# Mutating a minibinder against a Methylobacterium DUF3467 protein

The target is a DUF3467 domain-containing protein from Methylobacterium.

Target sequence: MPDTPEAGAPPQVDGGIEAPVVYFESVSAFGVGAGIGRMTLEMEVYEPTTPGAPSRTRRRLVAHLRGPLPAFEALRSAVNQMEAMLTPPAGERPN

Starting binder sequence: SREELQKLRMDIFFAQVDYEKLVEELIKEGELEEGEVETDFWFKEGDLEKMREALELMKEVKDRFGIKSPVDELLEALKKFQ

This is the structural model for those sequences.
Amino acid sequence: MPDTPEAGAPPQVDGGIEAPVVYFESVSAFGVGAGIGRMTLEMEVYEPTTPGAPSRTRRRLVAHLRGPLPAFEALRSAVNQMEAMLTPPAGERPN
Amino acid sequence: SREELQKLRMDIFFAQVDYEKLVEELIKEGELEEGEVETDFWFKEGDLEKMREALELMKEVKDRFGIKSPVDELLEALKKFQ
């Protein structure tokens, strides 16, 4: 009964060329309902105004994220990992 | 500060995620009826009072079932912005 001792290869990922890049700066709204997490993402844009009006910035929505709760758990995990990379270890916990 | 508020808003979002999962589990186990507690919350920028009210509701459910969560810390943190 030899099981192949293959280290499990992760599933292949495609769409790297087709997927759009989304730039955003903050989360404008968020919530959870009926097992679906939702967020809207936004960025600030400069808009020239009519003469005599002050310059202003507008907030522009750039994406709507929606997904089942496990998708947002994965997002939380990724964000936590990203923050750990940016923060020097404060306390040492040797393994 | 503005950074602190943004982080707090995200912490509240993930507390909502955890809360929805808890309520679903409690309903599945027969400890709650569907619709017995509110779970559908949506927050725009500036909805501080709405967030506080939602956290209070989440706290009531967690206290009822003896479940630890960061909701108390989130409520305390939210006071700084009121």
């Amino acid at each position: 009964m030899p099981d192949t001792p293959e280290a499990g290869a992760p599933p292949q990922v495609d769409g790297g060329i087709e997927a759009p890049v989304v730039y955003f700066e903050s989360v404008s709204a968020f919530g959870v309902g009926a097992g679906i997490g939702r967020m809207t993402l936004e960025m600030e844009v400069y808009e020239p105004t009519t003469p005599g009006a002050p310059s202003r910035t507008r907030r522009r929505l750039v994406a709507h994220l929606r997904g089942p709760l496990p998708a947002f758990e994965a997002l939380r995990s990724a964000v936590n990992q990203m923050e750990a990379m940016l923060t020097p270890p404060a306390g040492e916990r040797p393994n | 500060s503005r950074e602190e508020l943004q982080k707090l808003r995200m912490d509240i979002f993930f507390a909502q995620v955890d809360y929805e999962k808890l309520v679903e589990e409690l309903i599945k186990e027969g400890e709650l009826e569907e619709g017995e507690v509110e779970t559908d919350f949506w927050f725009k920028e500036g909805d501080l009072e709405k967030m506080r009210e939602a956290l209070e509701l989440m706290k009531e459910v967690k206290d009822r079932f003896g479940i630890k969560s960061p909701v108390d810390e989130l409520l305390e943190a939210l006071k700084k912005f009121q």

All structures here are computed, and the effects on binding are predictions that have not been tested by experiment.

Trial 1. The starting binder receives Phe13→Met and Lys21→Arg, both in its first helix. Phe13 lies against target Phe30, Gly31, Val32, Met39 and Phe72, while Lys21 forms a salt bridge with target Glu73. Predicted affinity falls sharply, and the starting sequence remains the working design. Arg21 keeps the salt bridge, but Met13 no longer reaches Gly31 or Met39, and the binder's neighboring Met10 and Phe14 also lose contacts. A flexible chain may fill this hydrophobic site less well than a ring, although the two mutations are not tested separately.

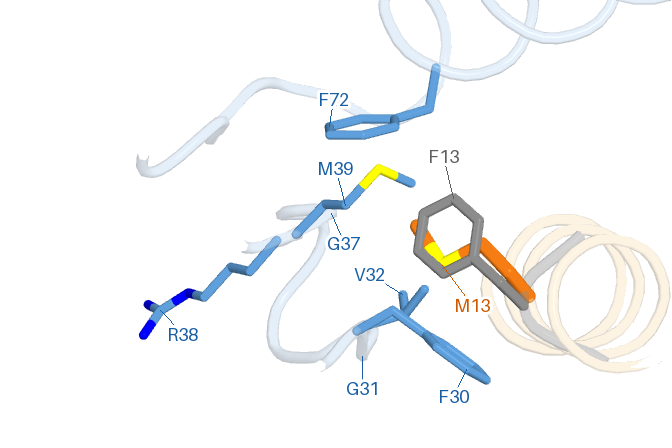
Phe13→Met beside target Phe30, Met39 and Phe72, with the old side chain in gray, the new one in orange and target residues in blue. Each close-up shows one of several predicted models, with close polar atoms joined by dashes; only those that persist from model to model count as bonds in the text.

Trial 2. Arg2→Met alters a loop residue with no stable target contact. Arg9→His alters a first-helix residue that touches target Phe30 and hydrogen-bonds to the backbone of target Val27 and Ser28. Predicted affinity rises, and both mutations enter the working design. Met2 makes no lasting contact, and His9 keeps Phe30 but gives up the hydrogen bonds. Elsewhere, binder Met10, Phe13 and Glu45 gain contacts with target Met39, Gly37 and Ser28, respectively. Perhaps a shorter side chain at position 9 lets the helix settle more closely.

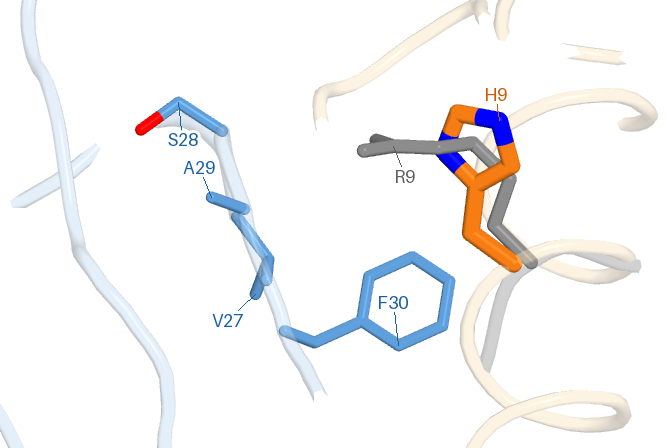
Arg9→His next to the target strand from Val27 to Phe30.

Trial 3. Phe13→Val, Phe43→Leu and Lys44→Asn are made together. Phe13 sits among target Phe30, Met39 and Phe72. In the binder's strand, Phe43 meets Phe30 through both a backbone hydrogen bond and packing, whereas Lys44 only grazes target Ser28 and Ala29. A steep fall in predicted affinity follows, so the variant is set aside. It cannot be placed reliably on the target, leaving no new contacts to interpret. Removing both rings that flank Phe30 is a plausible cause.

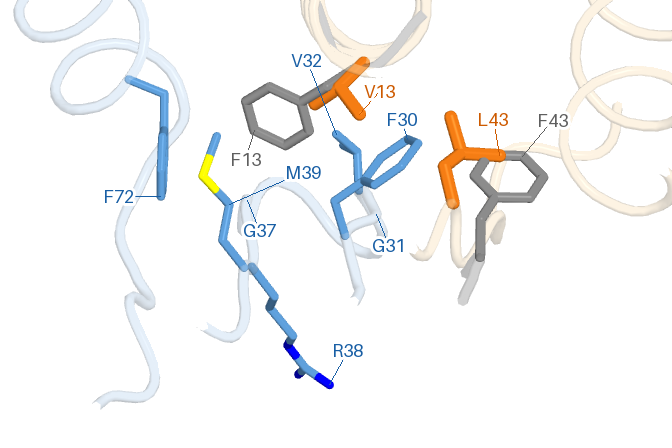
Phe13→Val and Phe43→Leu, superimposed on the earlier design's pose, near target Phe30, Met39 and Phe72.

Trial 4. Met2→Arg restores the original loop residue in place of one with no stable contact. Gln16→Leu replaces a polar helix residue lying against target Gly31 and Val32. The pair raises predicted affinity and is carried forward. Leu16 rests on target Phe30 and Val32, a nonpolar surface that should suit it better than it suits an amide. Arg2 now hydrogen-bonds to target Ser26 and forms a salt bridge with target Glu42, despite the like charge of target Arg59 nearby. Binder Glu20 also gains a hydrogen bond to the backbone of target Ala34. Either mutation could contribute, though Arg2 made no such contacts in the starting design.

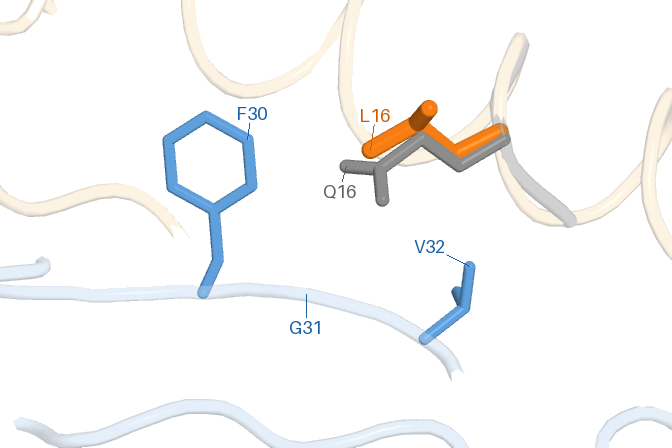
Gln16→Leu alongside target Phe30, Gly31 and Val32.

Trial 5. Phe14→Tyr and Trp42→Tyr each exchange one aromatic residue for another. Phe14 contacts Phe72 and Arg76 in the target's helix, and Trp42 covers Ala29, Phe30, Gly31, Arg38 and Thr40 on the target's strands. Predicted affinity holds roughly steady, and the working design is unchanged. Tyr14 keeps its neighbors and adds hydrogen bonds with Arg76 and the backbone of Phe72, while the smaller Tyr42 loses Gly31 and Thr40. The effects may cancel, or both may be small.

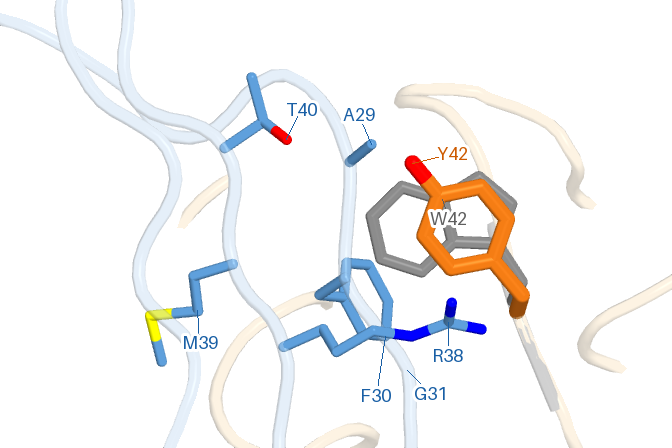
Trp42→Tyr over target Ala29, Phe30, Arg38 and Thr40.

Trial 6. Lys44→Ala shortens a strand residue that just brushes target Ser28 and Ala29. Lys68→Glu reverses the charge of a loop residue with no persistent target contact. There is little change in predicted affinity, and neither mutation is kept. Ala44 is as marginal as the lysine was, and Glu68 finds no partner, which suggests that neither side chain matters much to the interface.

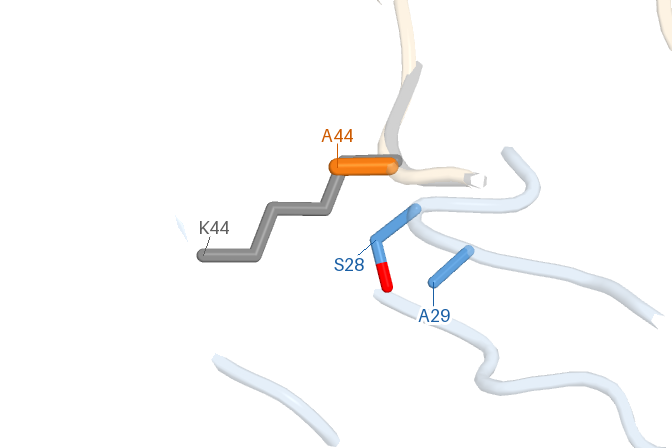
Lys44→Ala near target Ser28 and Ala29.

Trial 7. This trial combines Phe13→Asn, Glu20→Gln and Phe41→Tyr. Phe13 touches target Phe30, Gly31, Met39 and Phe72. Glu20 touches target Leu69 and hydrogen-bonds to the backbone of the target loop at Ala34 and Gly35, and Phe41 pairs its backbone with that of target Val32. Predicted affinity falls a long way, and the mutations are discarded. Tyr41 preserves the pairing, and Gln20 keeps Gly35 and Leu69 while losing the bond to Ala34. Asn13 retains only Phe30. Placing this small polar residue in a hydrophobic site is the likeliest source of the loss.

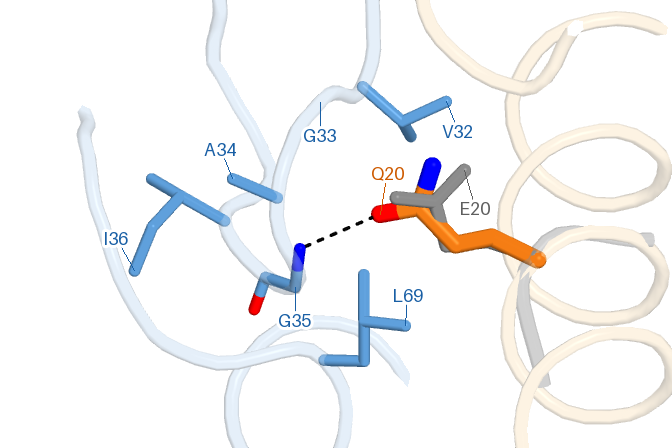
Glu20→Gln beside the target segment from Val32 to Ile36 and target Leu69.

Trial 8. His9→Leu changes a residue resting on target Phe30, and Trp42→Val removes the large ring spread across the target's strands. The variant is about level with the working design in predicted affinity and does not replace it. Leu9 keeps Phe30, but Val42 only skims Phe30 and Gly31, and binder Glu45 loses its salt bridge to target Arg59. Unless Leu9 is compensating, the tryptophan seems to contribute less than its broad footprint would suggest.

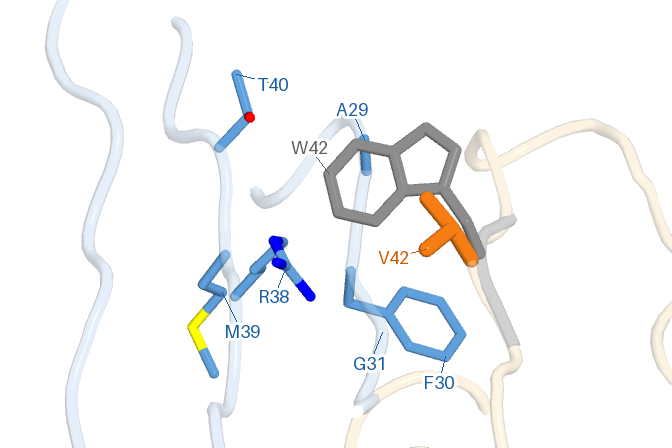
Trp42→Val above target Ala29 to Gly31 and Arg38 to Thr40.

Trial 9. The mutations are Arg2→Phe, Phe43→Arg and Lys44→Ile. Arg2 bonds with target Ser26 and Glu42, Phe43 both pairs with and leans against target Phe30, and Lys44 lies at the margin of the interface. Together they cause a large fall in predicted affinity and are dropped. Phe2 touches Ser26 but cannot form the salt bridge. Ile44 reaches Phe30, yet Arg43 hardly contacts it, and the backbone hydrogen bonds from binder positions 43 and 45 disappear. A charged residue at position 43 probably loosens the pairing between binder and target strands.

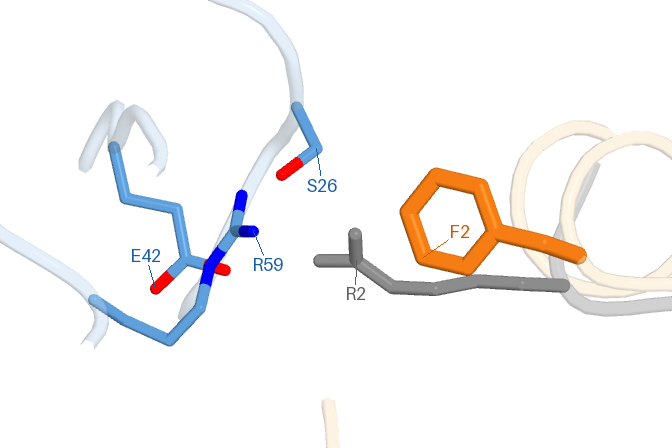
Arg2→Phe near target Ser26, Glu42 and Arg59.

Trial 10. Phe13→Asn, Phe14→Trp and Leu16→Met all lie in the first helix. The original residues span the target's hydrophobic patch, with Phe13 at its center, Phe14 against target Phe72 and Arg76, and Leu16 against target Phe30 and Val32. Predicted affinity falls heavily, so the working design stands. Met16 preserves the leucine's contacts and Trp14 adds target Met39, but Asn13 again touches only Phe30. The parallel with trial 7 points to position 13, where extra bulk next door apparently cannot make up for the missing ring.

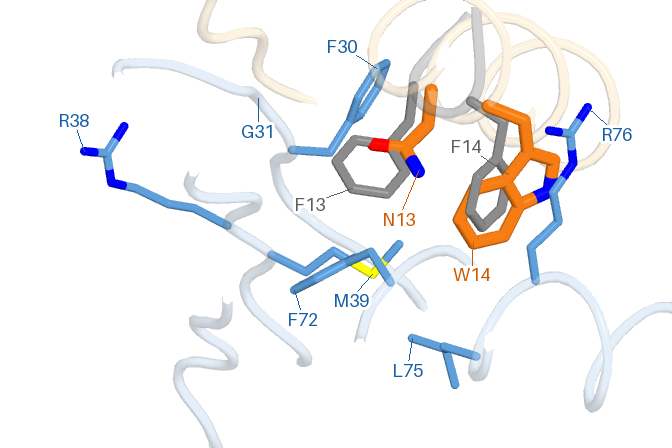
Phe13→Asn and Phe14→Trp facing target Phe30, Met39, Phe72 and Arg76.

Trial 11. Phe13→Leu and Leu16→Phe swap two residues that share target Phe30 as a neighbor, Phe13 also reaching target Gly31, Met39 and Phe72, and Leu16 target Val32. Lys44→Gln accompanies them at the interface edge. Predicted affinity scarcely moves, and the variant is not adopted. Leu13 loses Met39 but still bridges Phe30, Gly31 and Phe72. Phe16 and Gln44 make only glancing contact, while binder Asp40 gains a hydrogen bond to the backbone of target Ala34. Position 13 therefore need not be aromatic in this combination, perhaps because leucine's forked tip approximates the near part of a phenyl ring.

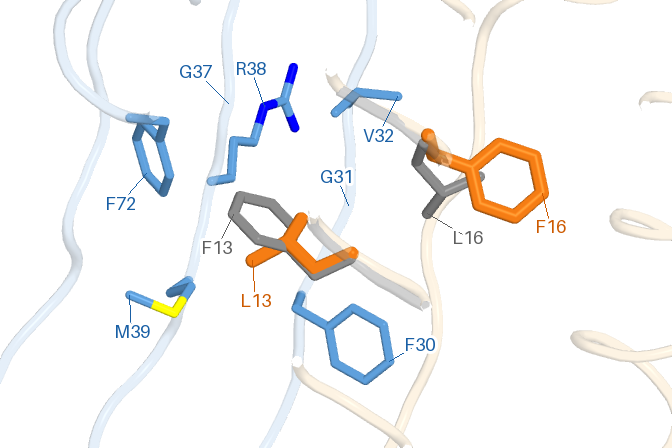
Phe13→Leu and Leu16→Phe near target Phe30, Val32, Met39 and Phe72.

Trial 12. Phe13→Trp enlarges the residue between target Phe30 and Phe72, Val17→Lys puts a charge where valine touches target Leu69, and Trp42→Val trims the ring covering the target's strands. The result is a severe fall in predicted affinity, and none is retained. No dependable bound arrangement emerges. Since Val42 was tolerated in trial 8, crowding by Trp13 or the burial of Lys17 is the more likely explanation.

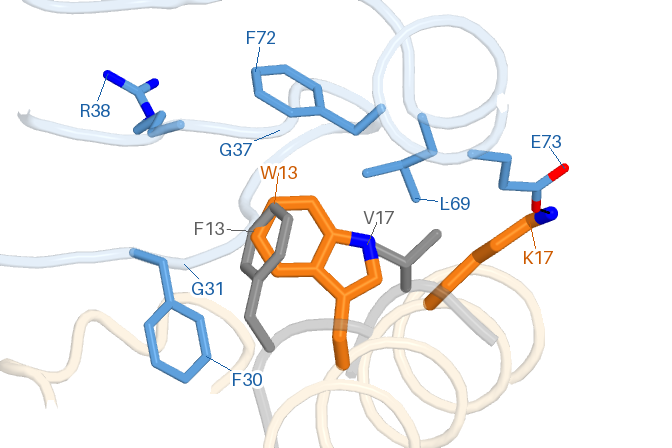
Phe13→Trp and Val17→Lys beside target Phe30, Leu69, Phe72 and Glu73.

Trial 13. His9→Met, Phe14→Asn and Lys21→Met run along the first helix. His9 touches target Phe30, Phe14 touches target Phe72 and Arg76, and Lys21 lies against target Leu69 while forming a salt bridge with target Glu73. Predicted affinity rises, and this variant becomes the working design. Met9 extends to target Val27 while keeping Phe30. Asn14 gives up Phe72 but hydrogen-bonds to Arg76 through both side chain and backbone. Met21 stays against Leu69 and Glu73 without the salt bridge. Each residue plausibly suits its surroundings, with methionines beside nonpolar groups and an amide beside arginine, but their individual shares are unknown.

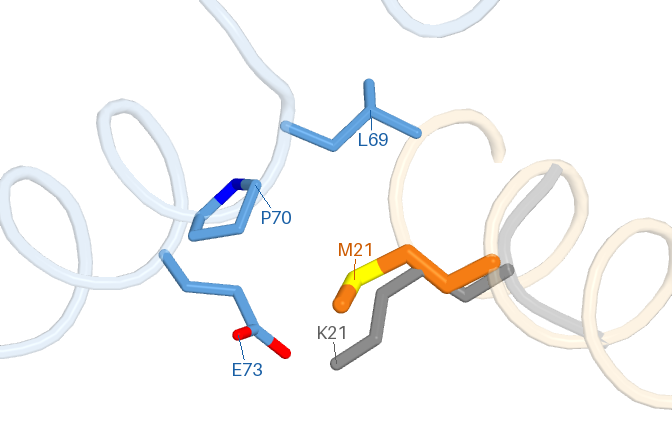
Lys21→Met next to target Leu69, Pro70 and Glu73.

Trial 14. Leu22→Ala shortens a helix residue with no regular target contact, and Phe41→Tyr adds a hydroxyl to a residue whose backbone pairs with target Val32. Predicted affinity is essentially unchanged, so the working design stays as it is. Ala22 remains uninvolved and Tyr41 keeps the hydrogen bond, as expected for an interaction made by the backbone.

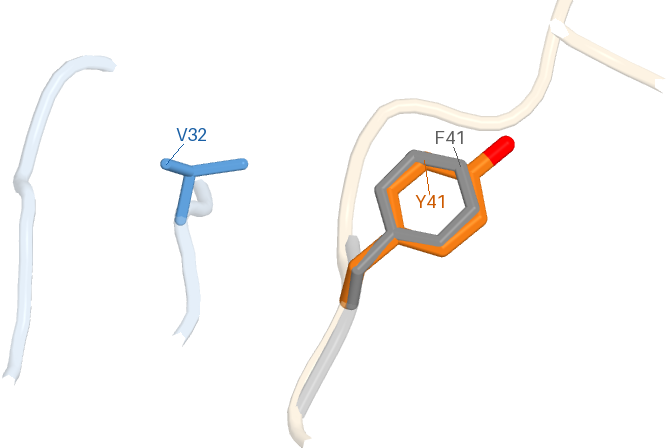
Phe41→Tyr beside target Val32.

Trial 15. Phe13→Ile is combined with Asp40→Glu and Phe41→Ala. Phe13 contacts target Phe30, Met39 and Phe72, Asp40 sits loosely beside target Val32 to Ala34, and Phe41 pairs with Val32. Predicted affinity falls markedly, and the variant is rejected. Glu40 touches target Gly33 and Ala41 preserves the pairing, but Ile13 misses Phe72, and binder Met10 loses target Val27. Isoleucine branches closer to the backbone than leucine does and may fit this site less well. Removing the ring at position 41 could also weaken the binder's own fold.

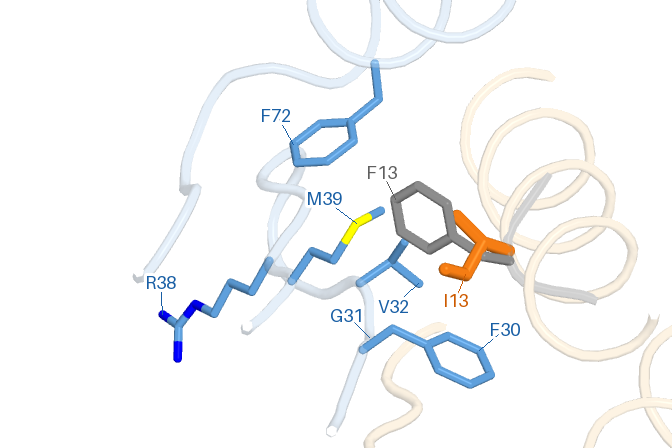
Phe13→Ile among target Phe30, Met39 and Phe72.

Trial 16. Leu16→Tyr, Met21→Gln and Met51→Leu are introduced together. Leu16 rests on target Phe30 and Val32, Met21 on target Leu69 and Glu73, and Met51 reaches Phe30 from the binder's second helix. Predicted affinity falls far below that of the working design, which is retained. The variant has no trustworthy modeled placement, so contacts cannot explain the result. Added polarity at positions 16 and 21 is one possibility, and altered packing at position 51 is another.

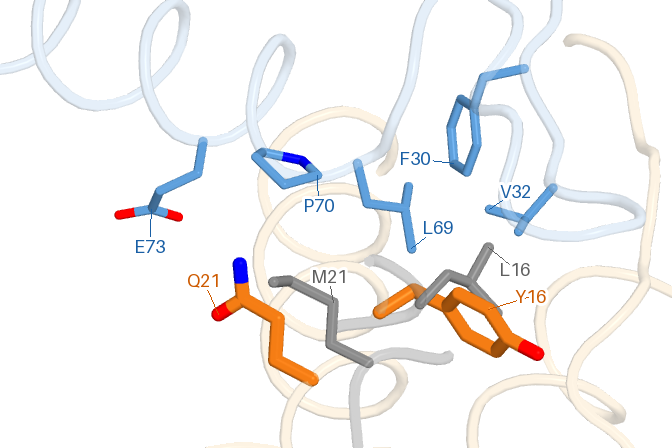
Met21→Gln and Leu16→Tyr near target Phe30, Val32, Leu69 and Glu73.

The best design overall is the one from trial 13. It differs from the start by Arg9→Met, Phe14→Asn, Gln16→Leu and Lys21→Met, has a confidently modeled interface, and is far higher in predicted affinity.

Final binder sequence: SREELQKLMMDIFNALVDYEMLVEELIKEGELEEGEVETDFWFKEGDLEKMREALELMKEVKDRFGIKSPVDELLEALKKFQ

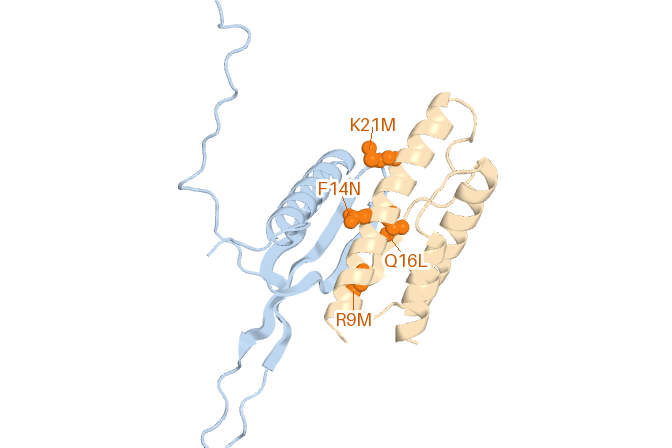
The final complex, with the target in pale blue, the binder in pale orange and the side chains that differ from the start as orange spheres.

Against this target, the predictions favor a binder that surrounds target Phe30 with nonpolar side chains and pairs a strand with the target's. Binder Phe13 appears central, joining Phe30 to target Met39 and Phe72. Leucine is the only replacement tolerated there. Every variant carrying Met, Val, Ile, Asn or Trp fares much worse, though always alongside other mutations. Binder Met9, Leu16, Phe43 and Met51 complete the packing around Phe30, while Val17 and Met21 cover target Leu69. The backbones of binder residues 41, 43 and 45 bond to target Val32, Phe30 and Ser28.

At the rim, the favored design uses polar partners, with binder Arg2 for target Glu42, Asn14 and Asp18 for target Arg76, and Glu20 for the target's loop backbone at Ala34 and Gly35. Binder positions 22, 42, 44 and 68 appear more forgiving. The predictions argue against replacing Phe43, making position 13 polar or oversized, or adding charge within the hydrophobic patch. They also caution against valuing polar bonds for their own sake, since predicted affinity rises in variants that give up the hydrogen bonds of binder Arg9 and the salt bridge of binder Lys21.